Student: The target is phosphoglycerate mutase from Sphingomonadaceae, with this sequence: MATTLLLICIAATASSREGGFPGNGEPLDAAGAREAAGVSLPNRFRGDVHRGPSRAAAETATAMGLLAQEEIALSDLSHGRWTGRSFAEIEAAEPGAMTRWLSDPSKGVPGGETLEQARLRVGAWMDRITARNDAVCAITHPMIVRAALAHALDMPLRSTLSIDVAPLSRTVLSFNRTWRLQSLGLAGESAGS

The starting minibinder is: MKEIIELLKIKSGGQDVPDDLSDEAIRKLAIRLLRVLLTGNREPIRKPRFRFNPEEKKYEIVD

The two are predicted to dock like this:
């Protein structure tokens, strides 16, 4: 018996276009909503859908025609005092702070959540869903997809920064005694096997 | 610091990224990387161009 987890990255927002840390209330942009409406999932993934609590995650699910229940474990990484600010605003106010975060992300975004904290909460949720022995879909954020991969593959979080997670990309993980990565899909690809 | 330069080389598709980058060039490139990490890799990363500054003995990014 195996559990299959399909991770869907949220569709594009204005912050993804302008460069910044979105707040939980930021909607999809118009192009992002259109792209989400064009994504089709195999029927087996449509019956048990979870999403992060953000407006972008909710709108992604709605645009894809999915009924998703809110799951706090799938929340985006907390960005602390950088939440809702553009990269340009942060660099002007705190020169070099984002560079230091990238070189040592173990300390987390100031006032926010560390990547390790996100891995632990996402990992605990992943391990709980293994009891379902069925297909589960989760709509979440790029850094949370990376946290899930780090948990599933027991890999250093730093290594996951080398994995690109595009809007609406799909990641398929399976659990049969251990987690395995089955596929990584680029945005806009068919939701095949 | 070396880890960021190596990550930038990977994200630029193996393009030559000088080891002797100025601190400002590193910060500008790190912001480009952060944009890709947080927003996904939907748009191609534009290849940066570099110019050597002989006074500082460092490469600067030129857009």
């Amino acid at each position: 018996m195996a559990t299959t987890l399909l991770l869907i990255c949220i569709a594009a927002t204005a912050s993804s276009r302008e460069g910044g840390f979105p707040g939980n209330g930021e909607p999809l942009d118009a192009a992002g909503a259109r792209e989400a409406a064009g994504v089709s999932l195999p029927n087996r993934f449509r019956g048990d859908v979870h999403r992060g609590p953000s407006r972008a995650a909710a709108e992604t699910a709605t645009a894809m025609g999915l009924l998703a229940q809110e799951e706090i474990a799938l929340s985006d990484l907390s960005h602390g005092r950088w939440t809702g600010r553009s990269f340009a605003e942060i660099e002007a106010a705190e020169p070099g702070a984002m560079t230091r975060w990238l070189s040592d992300p173990s300390k987390g975004v100031p006032g926010g959540e560390t990547l390790e904290q996100a891995r632990l909460r996402v990992g605990a949720w992943m391990d709980r869903i293994t009891a379902r022995n069925d297909a589960v879909c989760a709509i979440t954020h790029p850094m949370i997809v990376r946290a899930a991969l780090a948990h599933a593959l027991d890999m250093p979080l730093r290594s996951t920064l080398s994995i690109d997670v595009a809007p609406l990309s799909r990641t398929v993980l399976s659990f049969n005694r251990t987690w395995r990565l089955q596929s990584l899909g680029l945005a806009g690809e068919s939701a095949g096997s | 610091m070396k880890e960021i330069i190596e990550l930038l080389k990977i994200k630029s598709g193996g393009q030559d990224v000088p080891d002797d980058l100025s601190d400002e060039a590193i910060r500008k490139l790190a912001i480009r990387l952060l944009r890709v990490l947080l927003t996904g890799n939907r748009e191609p990363i534009r290849k940066p161009r570099f110019r050597f500054n002989p006074e500082e003995k460092k490469y600067e990014i030129v857009d």

Tutor: All structures and binding changes here are computed by a model that predicts each variant's interface, and none is measured.

Student: The first design changes the binder's L to M at position 34 and L to N at position 38. What happens?

Tutor: Predicted binding is about the same, so the start remains the baseline. On the binder's second helix, M34 keeps leucine's hydrophobic contacts with target F21, F87, M98, W101 and L102. The polar N38 still touches target F21 but loses F87.

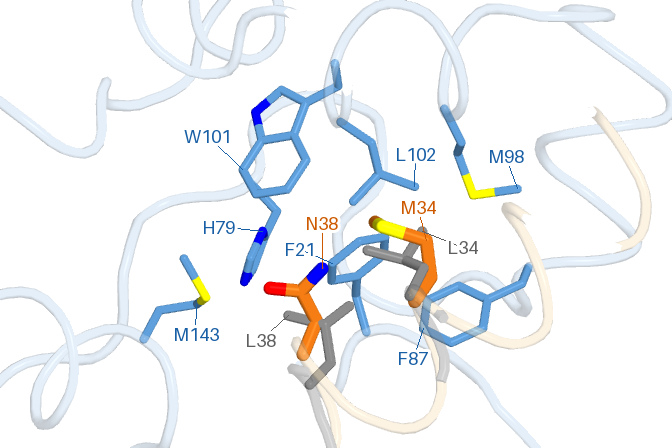
Changes at 34 and 38 near target F21, F87 and W101, with old side chains gray, new ones orange and target residues blue. These views use one predicted model apiece and draw its polar contacts as dashes; the text follows the consensus of the predictions, so the two can differ.

Student: What about K to G at position 11, R to K at 27 and V to E at 36?

Tutor: Predicted binding holds level. G11 gives up a salt bridge to target D164, K27 preserves one to target E91, and E36 only grazes the target. New packing by binder L7 and I10 may offset the loss.

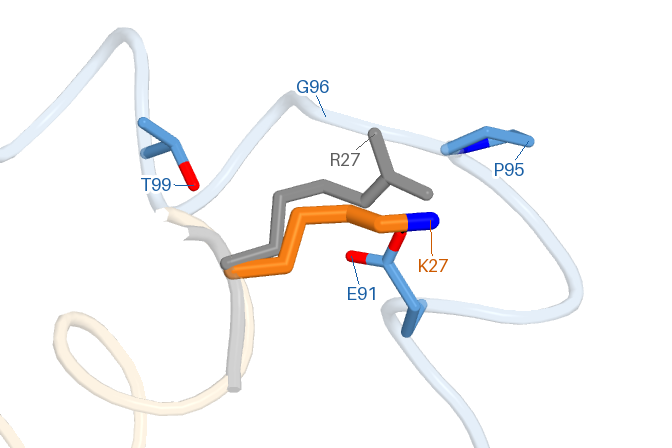
R to K at 27, beside target E91, P95 and G96.

Student: And I to T at position 4, with N to S at 41?

Tutor: There is no real change in predicted binding. In the first helix, T4 trades packing against target T99 and S103 for a hydrogen bond to S103. The shorter S41 loses its hydrogen bond to target D164.

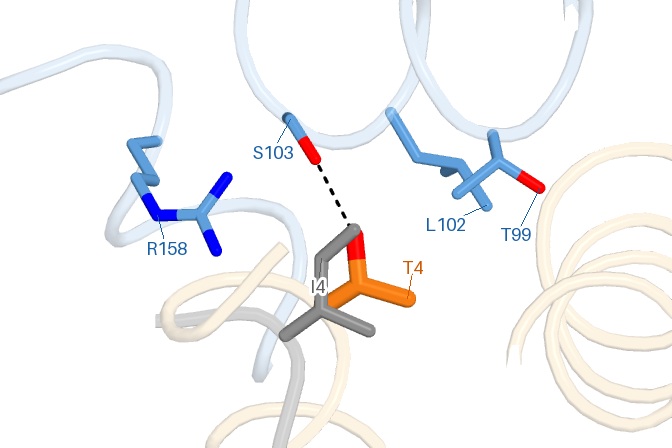
I to T at 4, near target T99 and S103.

Student: How does I to E at position 31 fare?

Tutor: Predicted binding stays much the same. Isoleucine rests against target F87, E91 and M98, while glutamate keeps only F87 and brings a like charge near E91. The contacts don't explain why this is tolerated.

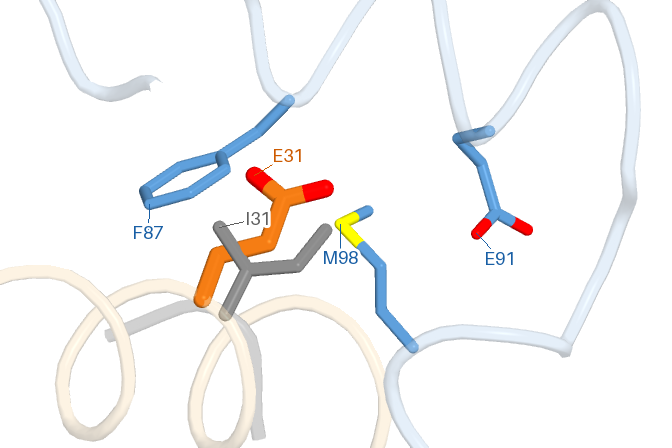
I to E at 31, with target F87, E91 and M98.

Student: What does E to A at position 3 do?

Tutor: It leaves predicted binding essentially unchanged. E3 leans on target R158, whereas alanine touches target S103, so the glutamate seems dispensable here.

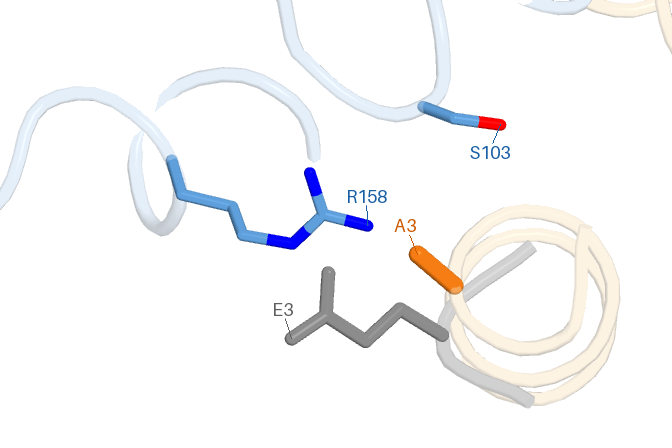
E to A at 3, with target S103 and R158.

Student: And L to A at position 38?

Tutor: Predicted binding barely moves, although alanine loses leucine's packing against target F21 and F87. Together with the asparagine result, that suggests this position needn't be large.

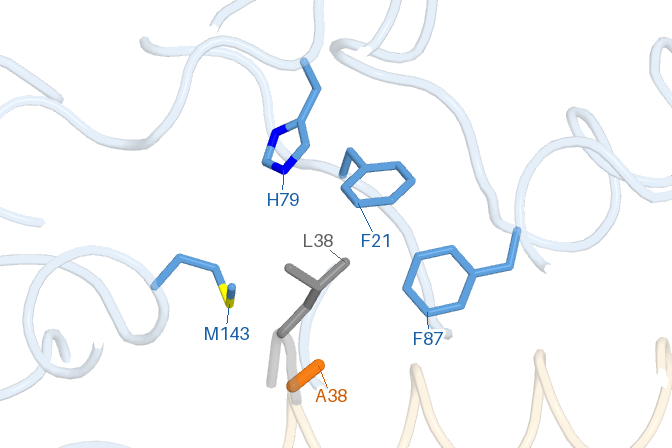
L to A at 38, near target F21, F87 and M143.

Student: What follows from K to R at position 11 and L to F at 37?

Tutor: The model predicts similar binding. R11 maintains the salt bridge to target D164. F37 adds target L102 to its packing on L161, and keeps the hydrogen bond to target R146, which comes from the binder's backbone.

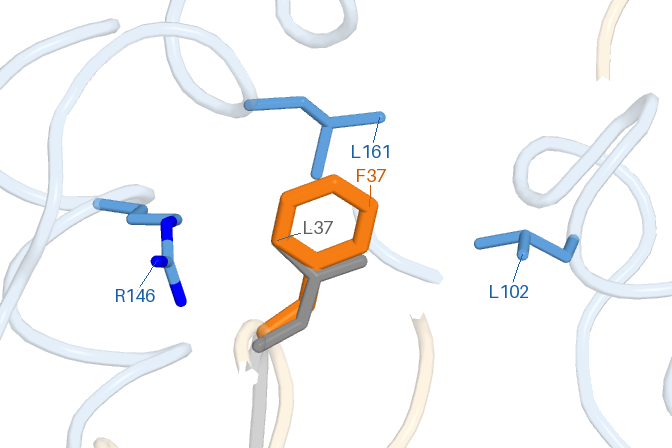
L to F at 37, with target L102, R146 and L161.

Student: How about L to Y at position 34 and R to W at 35?

Tutor: Predicted binding is again comparable. Y34 reaches target W82 but loses F87. R35 hydrogen-bonds to the target backbone at R17 and E18; W35 bonds at S16 instead and lies against R17, E18, G19 and F87. Extra contact alone evidently guarantees no gain.

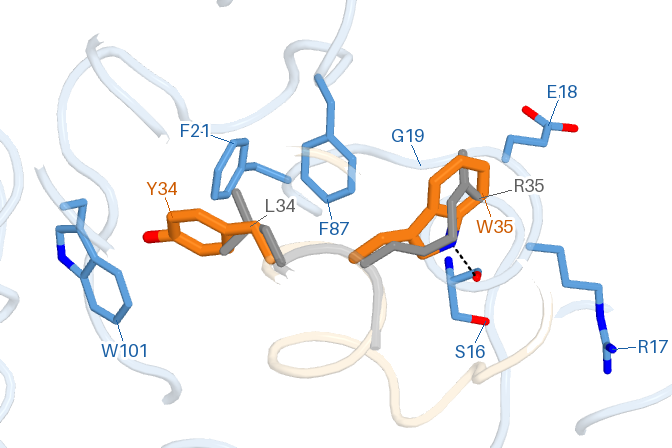
Changes at 34 and 35, near target S16, F21, F87 and W101.

Student: And G to Q at position 40?

Tutor: It makes little difference to predicted binding. This loop glycine hardly meets the target, while glutamine packs against target C9, P142 and P167, so there seems to be room for a side chain.

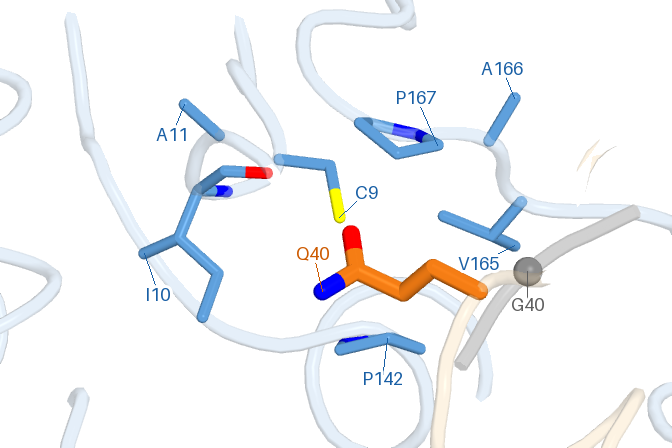
G to Q at 40, near target C9, P142 and P167.

Student: What about I to H at position 4, L to Q at 37 and G to T at 40?

Tutor: Predicted binding is weaker, and the model cannot place the binder reliably. More polar side chains replace two hydrophobic ones, which touched target T99, S103 and L161, and branched threonine may restrict the loop. Any of these could be responsible.

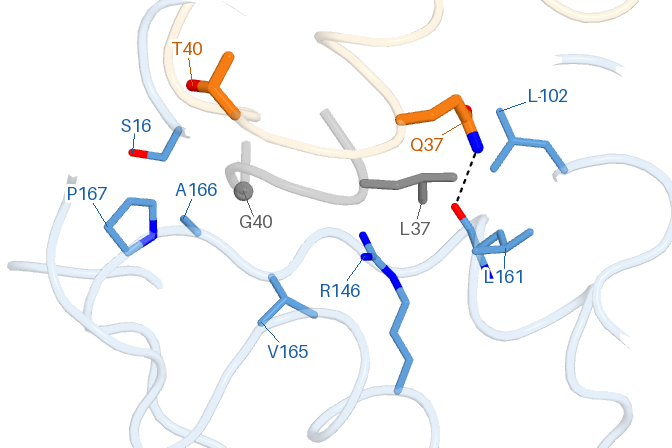
Changes at 37 and 40, near target R146, L161 and P167.

Student: Suppose we have K to E at position 11 and I to F at 31?

Tutor: Predicted binding is effectively level. F31 keeps isoleucine's partners. E11 puts a like charge beside target D164, but binder R42 now forms a salt bridge there, perhaps compensating. The baseline is still the start.

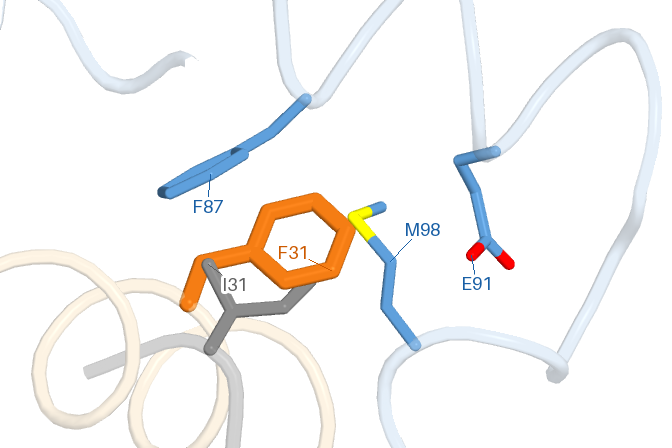
I to F at 31, with target F87, E91 and M98.

Student: And D to E at position 23, with R to Y at 35?

Tutor: Predicted binding is stronger, and this becomes the baseline. Position 23 has no lasting target contact either way. Y35 replaces arginine's hydrogen bonds with one to the target's S16 backbone and packs against S16 and G19. That fit may help, but tyrosine isn't isolated, and tryptophan made similar contacts in a design without a gain.

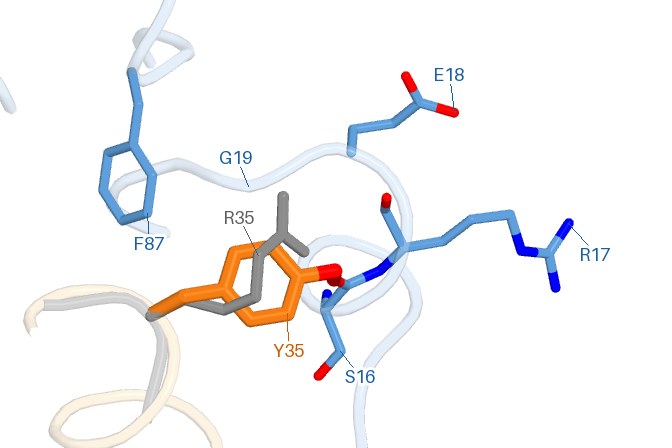
R to Y at 35, near target S16, R17, E18 and G19.

Student: What comes of E to A at position 3, L to M at 7 and L to E at 33?

Tutor: This design has weaker predicted binding, so the baseline stands. A3 loses target S103 and R158, M7 keeps L102 but loses L161, and E33 loses L102. Binder K11's salt bridge also disappears. A3 alone was tolerated earlier, so I suspect the lost leucine packing, without being sure.

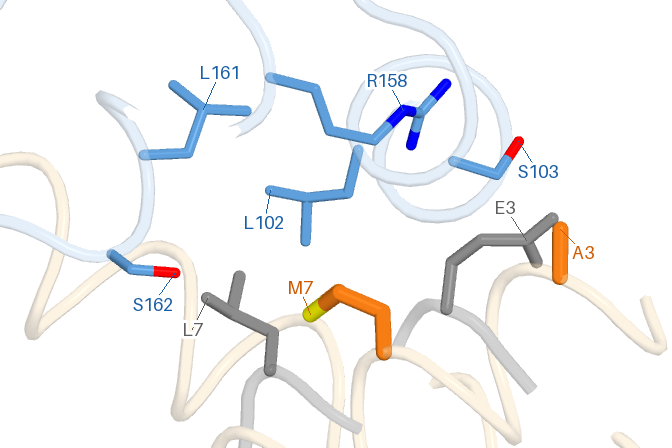
Changes at 7 and 3, near target L102, R158 and L161.

Student: And L to F at position 21?

Tutor: Stronger binding is predicted, and the change joins the baseline. Neither side chain in this binder loop steadily touches the target, so the contacts offer no explanation. An effect on the binder's own fold is possible.

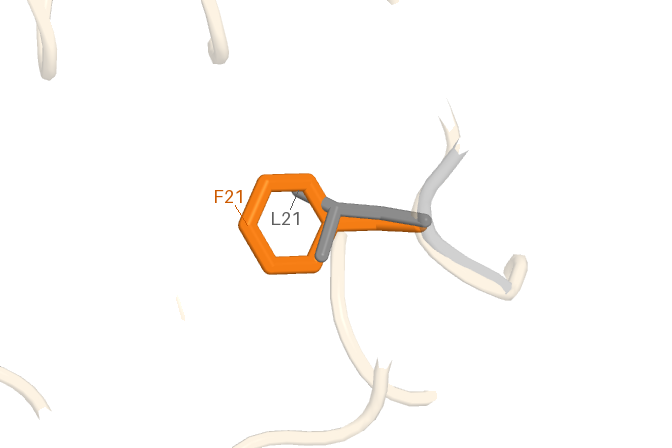
L to F at 21, with no target residue close enough to draw.

Student: How about E to R at position 3, I to A at 31 and G to N at 40?

Tutor: Predicted binding is far weaker, with no dependable arrangement of the complex. R3 might repel target R158, and A31 would offer less surface to target F87 and M98. However, all three positions tolerated other changes, and the cause can't be separated out.

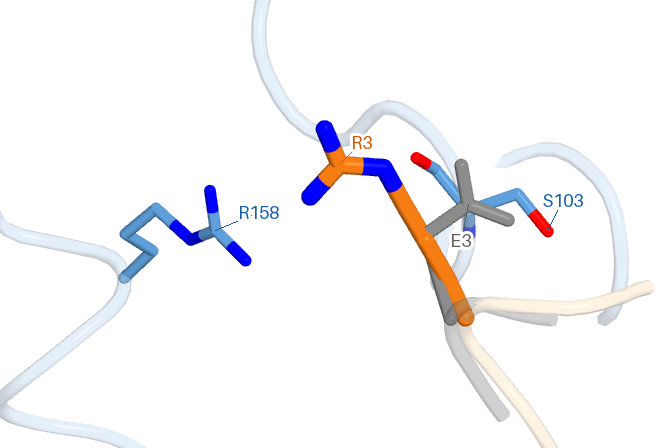
E to R at 3, with target S103 and R158.

Student: What about S to T at position 22 and L to F at 34?

Tutor: Predicted binding roughly matches the baseline, so neither is kept. Position 22 stays off the interface. F34 adds target F21 and W82 to leucine's current partners, while binder L7 and L33 lose contact with target L102.

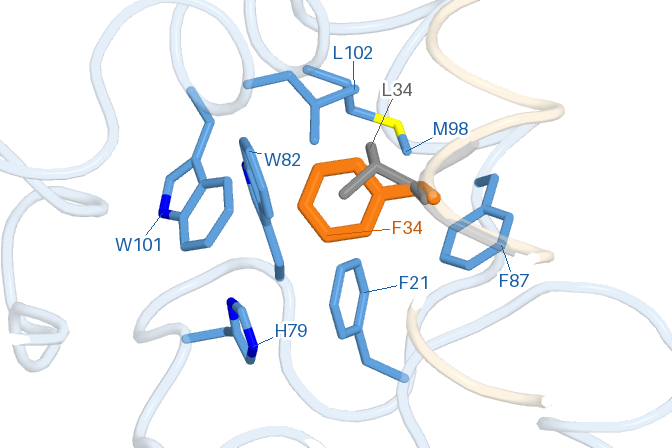
L to F at 34, among target F21, W82, F87 and W101.

Student: And Q to K at position 15, L to F at 34 and P to L at 48?

Tutor: Here predicted binding is stronger, and all three enter the baseline. F34 sits in the same aromatic pocket as in the previous design, and loop positions 15 and 48 make no steady target contact. The contacts therefore don't explain the difference, and F34 alone can't take the credit.

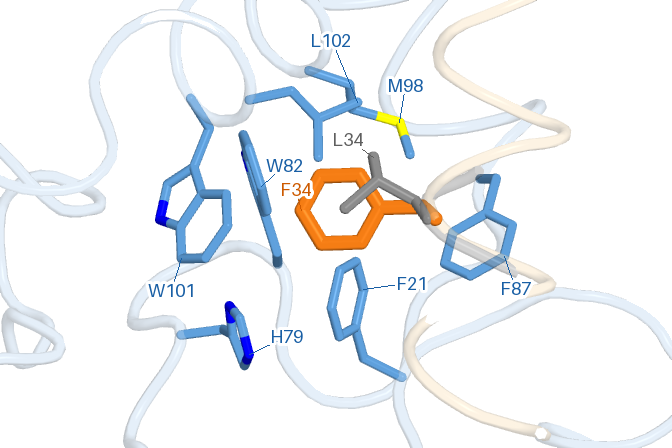
L to F at 34, with target W82, M98, W101 and L102.

Student: What happens with F to E at position 34, Y to N at 35 and G to L at 40?

Tutor: Predicted binding becomes much weaker, and the binder's placement is uncertain, so the baseline stays. Burying glutamate in the hydrophobic pocket is plausibly costly, but N35 also removes the ring that lay against target G19 and F87, and L40 adds bulk to the loop.

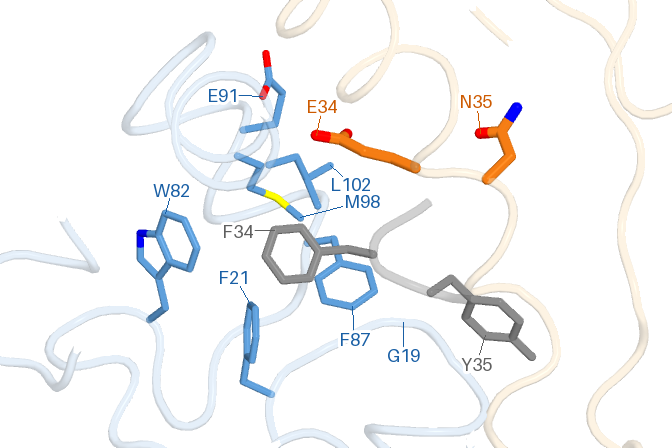
Changes at 34 and 35, laid onto the earlier pose, near target G19, F21 and F87.

Student: Which design is best overall?

Tutor: The one carrying K15, F21, E23, F34, Y35 and L48, whose predicted binding is far stronger than the start's: MKEIIELLKIKSGGKDVPDDFSEEAIRKLAIRLFYVLLTGNREPIRKLRFRFNPEEKKYEIVD

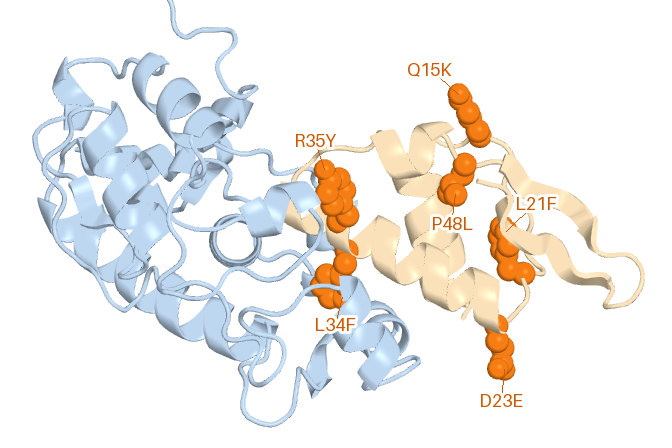
The final complex, target pale blue and binder pale orange, with changed side chains as orange spheres.

Student: So what does this target want from a binder?

Tutor: The predictions favor a large hydrophobic side chain at binder position 34, in the pocket formed by target F21, W82, F87, M98, W101 and L102. Leucine, methionine, tyrosine and phenylalanine all fit. Beside it, they favor Y35 against target G19 and F87, and a hydrophobic residue at 37 against target L161, its backbone bonding to R146. Binder I4, L7, I31 and L38 extend the packing, though 4, 31 and 38 accept some polar replacements.

Positive residues at binder 11 and 42 pair with target D164, and one at 27 with E91, although the charge at 11 appears replaceable. Positions outside the interface deserve attention too, as binder F21 shows. The predictions argue against stripping several hydrophobic contacts at once, and probably against a charge at 34, though every design with weaker predicted binding combines several changes.